# Shaping a nanobody against a Spiroplasma leucine-rich repeat protein

The target was a BspA family leucine-rich repeat surface protein from an unclassified Spiroplasma, or possibly one domain of it.

Target sequence: MWQGPSQFNQDLSTWDVSRVTSMLSVFAGATSFNGNISNWDVSNVTDMLSMFNGSLKFDQDLSKWNVSNVRSVGGMFAGASSFNGNISTWDVSNVRSMSGMFTGCFLFNRDLSNWNVSSVEDMVGTFANTLAFNQDLSTWDVSTNVRIMTGMFAGSVLFDQDLSKWDVSNVLDHTHFAVGSAISNSNKLPKFKNFFINNTI

Starting nanobody (VHH): QVQLVESGGGLVQPGGSLRLSCVDSRSISSNFIANWYRQAPGKERELVAALDSGGVTVYADSVKGRFTISRDNAKNTVYLQMRDLKPEDTAVYYCNLLDLRDPGNFPWGQGTQVTVSS

The site lay across the target's loops. Small residues such as A78, G79, G104 and G155 sat among polar ones, including S81, T103 and N129, and the hydrophobic F106, L131, V157 and V179. The nanobody covered this surface with its three binding loops, CDR1 to CDR3, and part of its framework.

All structures and binding effects here were computed, not measured. Each mutant carried a substitution in the nanobody and was ranked against the baseline, the best design up to that point.

## CDR3 and CDR2 around the target's G79 and L56

The first mutant was L100→M, in CDR3, where leucine had rested against the target's A78 and G79. It ranked lower than the starting design. Methionine reached the same residues, but the binder's E44 lost its hydrogen bond to target N185, and its P103 left target T103. The more flexible side chain may have seated the loop less well.

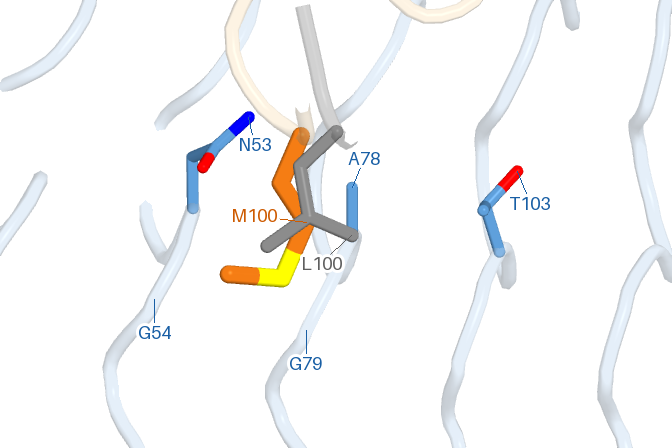
L100→M near target A78 and G79, with the old side chain in gray, the new one in orange and target residues in blue. Throughout, dashed lines are the polar contacts of just the one model drawn; the description keeps to bonds found in a majority of the models.

In CDR2, G54→A added a methyl group where glycine had only grazed the target's L56. This mutant ranked lower, even though alanine packed against that leucine. Glycine allows backbone shapes that other residues resist, and that freedom may have been worth more than the contact.

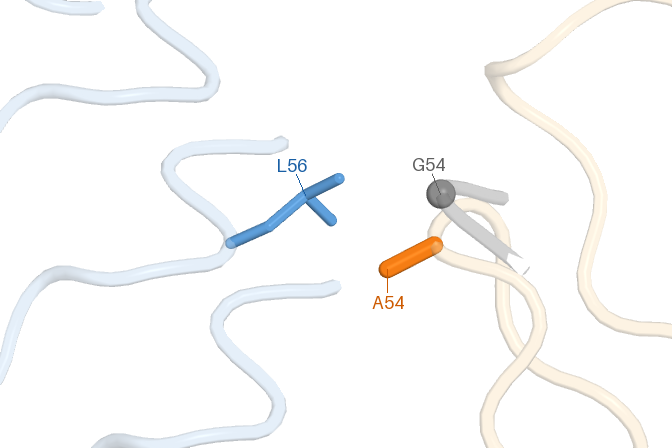
G54→A beside target L56.

Next door, S53→Q replaced a serine that also made only faint contact with target L56. The mutant ranked higher and became the baseline. Glutamine lay against that leucine and hydrogen-bonded to the backbone of target G79. Its length probably helped, offering carbon atoms for packing while carrying an amide out to a polar partner.

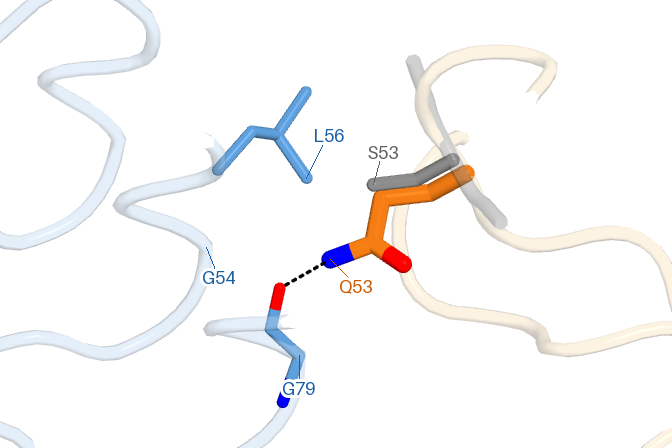
S53→Q with target G54, L56 and G79.

## The center of the site and its CDR2 flank

L98→R altered a CDR3 leucine that sat against the target's T103, A128 and N129. It ranked far lower. Arginine still touched target T103 and A128 and formed a hydrogen bond to N129. Elsewhere, the binder's R45 gained a backbone hydrogen bond with target G180, while its I33 lost contact with target F106. Fitting a long, charged group into the center probably cost more than the new bonds returned.

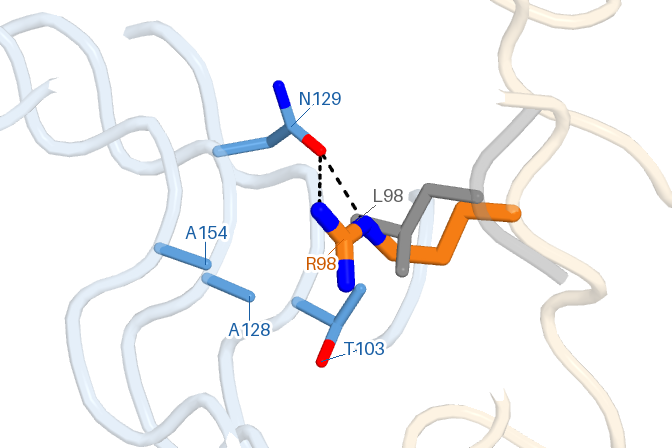
L98→R among target T103, A128, N129 and A154.

V58→L lengthened a CDR2 side chain that touched the target's F106 and L131. The result ranked far lower than the baseline. Leucine kept target L131 but lost F106, suggesting that its shape suited this hydrophobic patch poorly despite its similar chemistry.

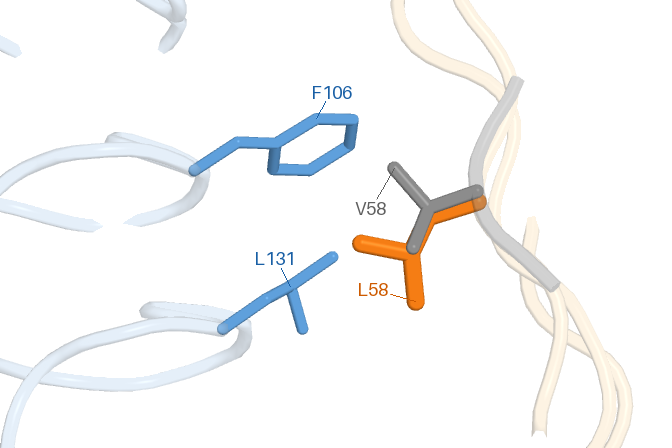
V58→L next to target F106 and L131.

G54→K put a long, charged side chain in place of the glycine that skimmed target L56. It ranked lower. Lysine reached the target's T31 as well as L56, but as with alanine, added contact did not appear to make up for losing glycine.

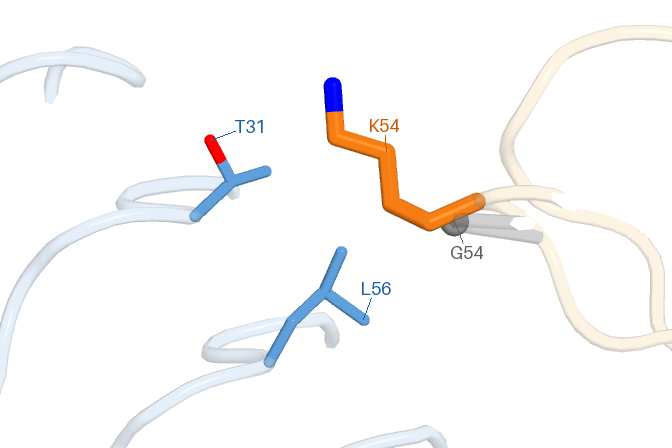
G54→K with target T31 and L56.

G54→S tried a small polar residue at the same glancing contact with target L56. This one ranked far lower, although serine settled against the leucine. Nonpolar, charged and polar replacements had now all fallen short, pointing to a need for glycine itself. The contacts did not explain why serine fared especially badly.

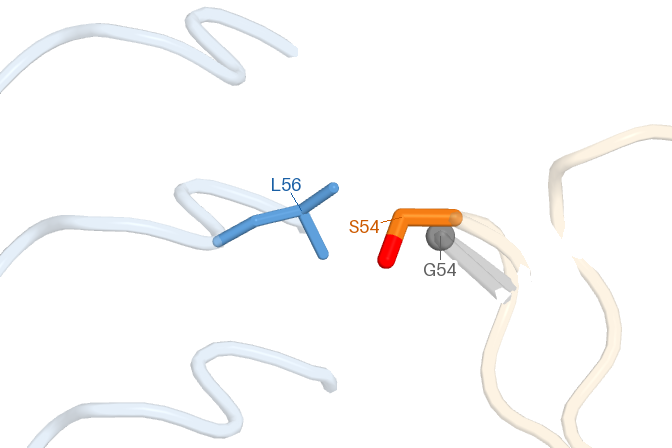
G54→S beside target L56.

With L98→F, an aromatic ring replaced the leucine lying on target T103, A128 and N129. The mutant ranked far lower. Of those partners, phenylalanine retained only T103. Together with the arginine result, this suggested a space that fitted leucine and had little tolerance for anything larger.

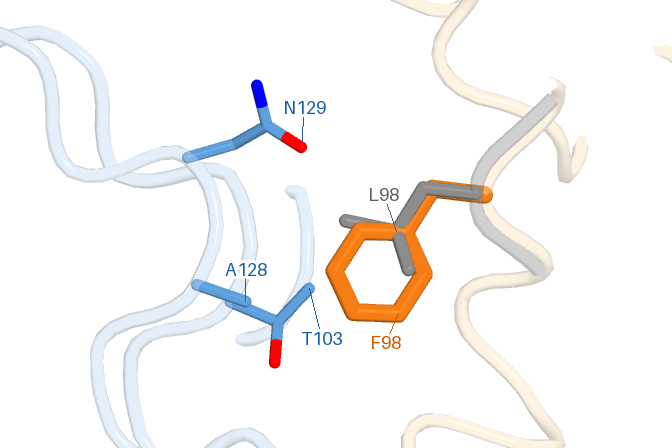
L98→F with target T103, A128 and N129.

## Along the CDR3 loop

L100→R brought a positive charge to the position where leucine covered target A78 and G79. It ranked lower. Arginine hydrogen-bonded to the target's N53 and stayed on A78 but gave up G79, and the binder's I33 slipped off target G104. Leucine's compact, nonpolar tip was probably the better match for these small residues.

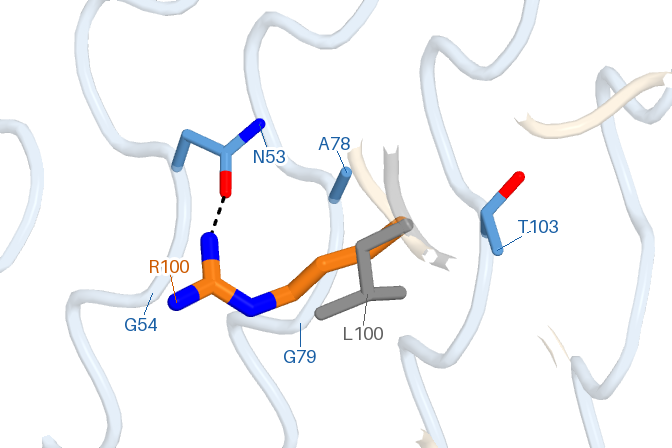
L100→R near target N53, A78 and G79.

R101→F changed the adjacent arginine, which had no consistent contact with the target. This mutant ranked higher, making S53→Q/R101→F the baseline. The ring packed against target N53, so the likely benefit was that an idle position had joined the interface. In this baseline, the backbone of the binder's L100 also hydrogen-bonded to that asparagine.

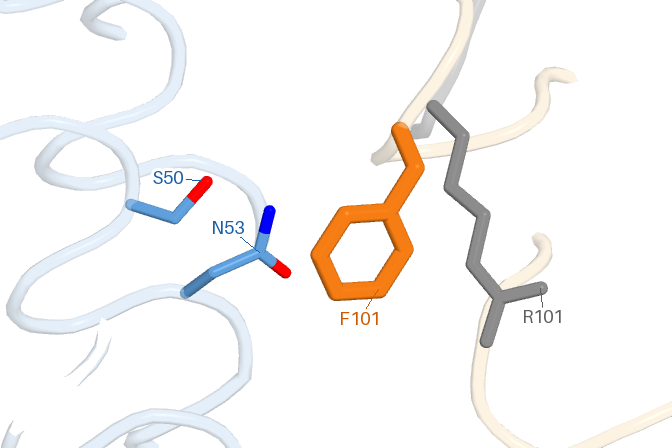
R101→F with target S50 and N53.

L100→I moved the branch point of the leucine, which now combined that backbone bond with packing on target A78 and G79. The substitution ranked lower. Isoleucine preserved the packing but not the bond to target N53, and the binder's Y37 lost its hydrogen bond to the backbone of target G155. Branching close to the main chain may have nudged the loop out of position.

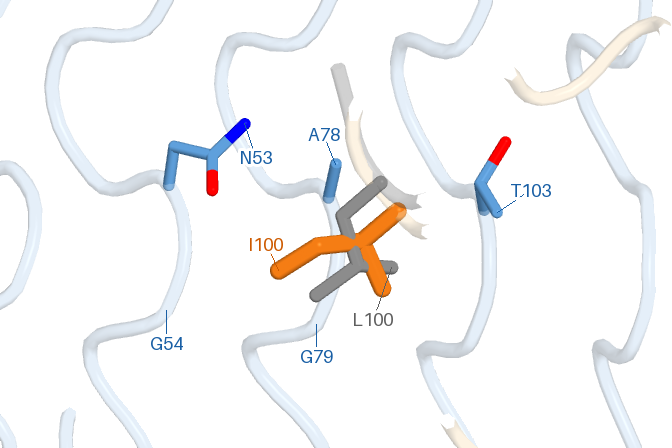
L100→I near target N53, A78 and G79.

Farther along, G104→R replaced a binder glycine that brushed the target's V124 and T150. It ranked about level with the baseline and was not kept. Arginine formed a salt bridge with target D122, but among other shifts, the binder's F106 and W108 lost their packing and hydrogen bond, respectively, with target H176. The gains and losses may have canceled out.

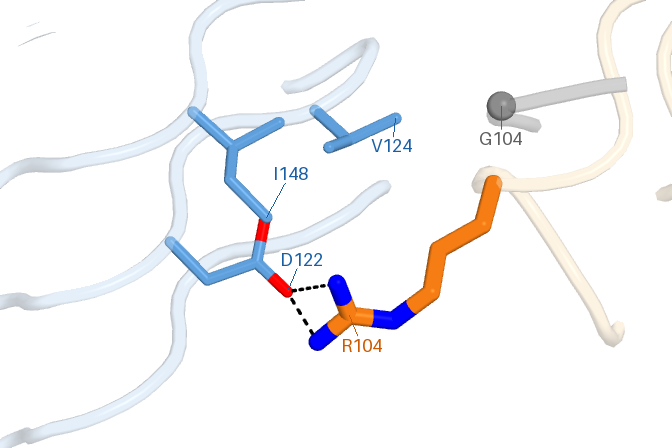
G104→R with target D122, V124 and I148.

## CDR1 against the target's F106 and N129

I33→D introduced an acid where isoleucine had nestled against the target's G104 and F106. It ranked far lower. Aspartate made only marginal contact with those residues and target N129, and the binder's V58 also lost touch with target F106. A short, charged side chain was probably a poor substitute for nonpolar surface beside that ring.

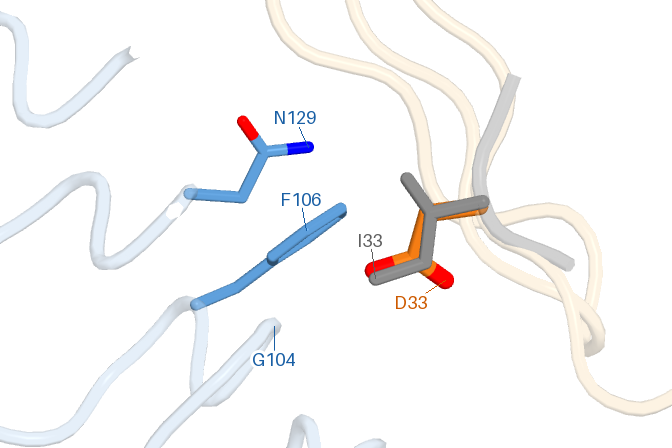
I33→D among target G104, F106 and N129.

I33→F offered target G104 and F106 a larger hydrophobic partner than the isoleucine they had touched. This too ranked far lower. The mutant could not be placed on the target with confidence, so there were no reliable contacts to explain the result. The ring may simply have been too bulky.

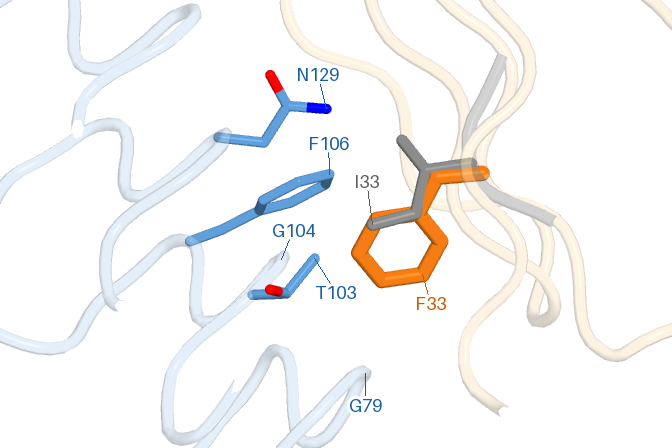
I33→F with target T103, G104, F106 and N129.

N35→L exchanged an asparagine, hydrogen-bonded to target N129, for a nonpolar residue of similar size. The mutant ranked far lower. Leucine touched target N129 but could not hydrogen-bond through its side chain, and the binder's Y37 took up a bond to that residue. The binder's R45 also left target V179, and its V56 left target F106. The original amide pairing seemed to help align the wider interface.

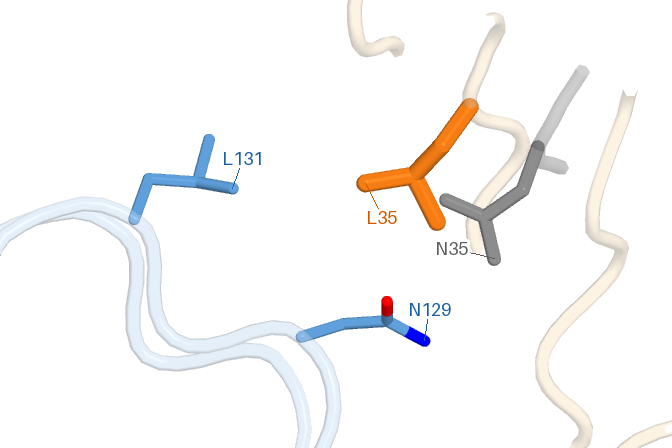
N35→L beside target N129 and L131.

## The nonpolar patches under CDR3 and CDR2

L100→F enlarged the leucine that lay on target A78 and G79 and bonded through its backbone to target N53. It ranked far lower. Phenylalanine packed against all of these residues, but the backbone hydrogen bond was gone. Making room for the ring probably displaced the loop.

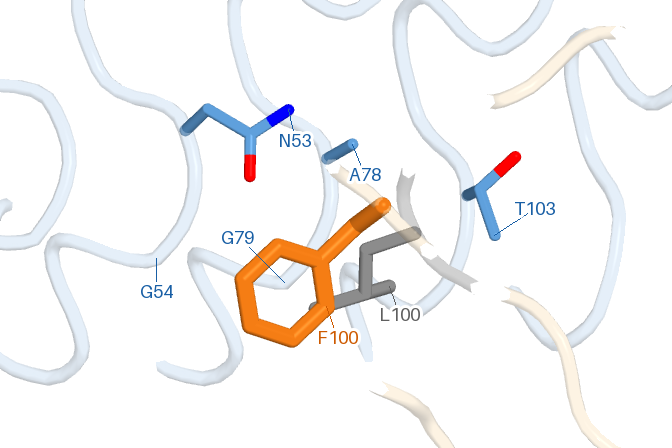
L100→F near target N53, A78 and G79.

V58→K placed a lysine where valine had contacted the target's F106 and L131. It ranked higher and became the baseline. Unlike leucine at this position, lysine kept both partners. Its flexible carbon chain could plausibly follow the hydrophobic patch while leaving the charge in water, though the unchanged contacts did not explain its advantage over valine.

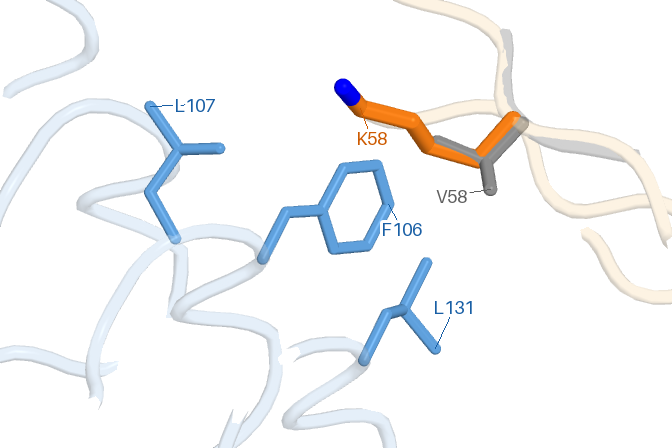
V58→K with target F106, L107 and L131.

## The whole interface

The best design was S53→Q/R101→F/V58→K. It ranked far higher than the starting nanobody, and its interface was predicted with confidence.

Final sequence: QVQLVESGGGLVQPGGSLRLSCVDSRSISSNFIANWYRQAPGKERELVAALDQGGVTKYADSVKGRFTISRDNAKNTVYLQMRDLKPEDTAVYYCNLLDLFDPGNFPWGQGTQVTVSS

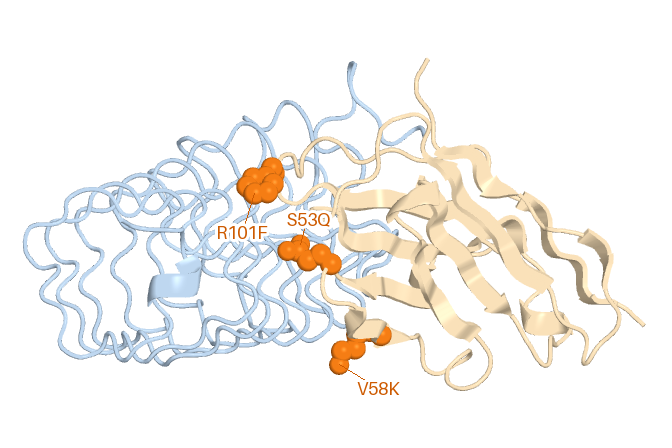
The final complex, with the target in pale blue, the binder in pale orange and the side chains of S53→Q/R101→F/V58→K as orange spheres.

The predictions favored a binder with medium-sized aliphatic side chains at the center: I33 against target G104 and F106, L98 against target T103 and N129, and L100 over target A78 and G79. They also favored keeping the hydrogen bonds from the binder's N35 side chain to target N129 and from its L100 backbone to target N53. The framework residues Y37, E44, R45, L47 and W108 extended the modelled interface over target G155, V157, H176, V179, S184 and N185, but were never varied, so their preferences remained unknown.

The predicted gains came from around that center. They called for a longer polar side chain at binder position 53 to reach target L56 and the G79 backbone, an aromatic ring at binder position 101 to meet target N53, and a lysine at binder position 58 spanning target F106 and L131.

On the binder, the predictions argued against charges or aromatic rings at 33, 98 and 100, even conservative swaps at 100, leucine at 35 or 58, and replacing the glycine at 54. A new hydrogen bond or salt bridge was not enough by itself: the favored substitutions kept the target contacts their position already had, or put an unused position to work.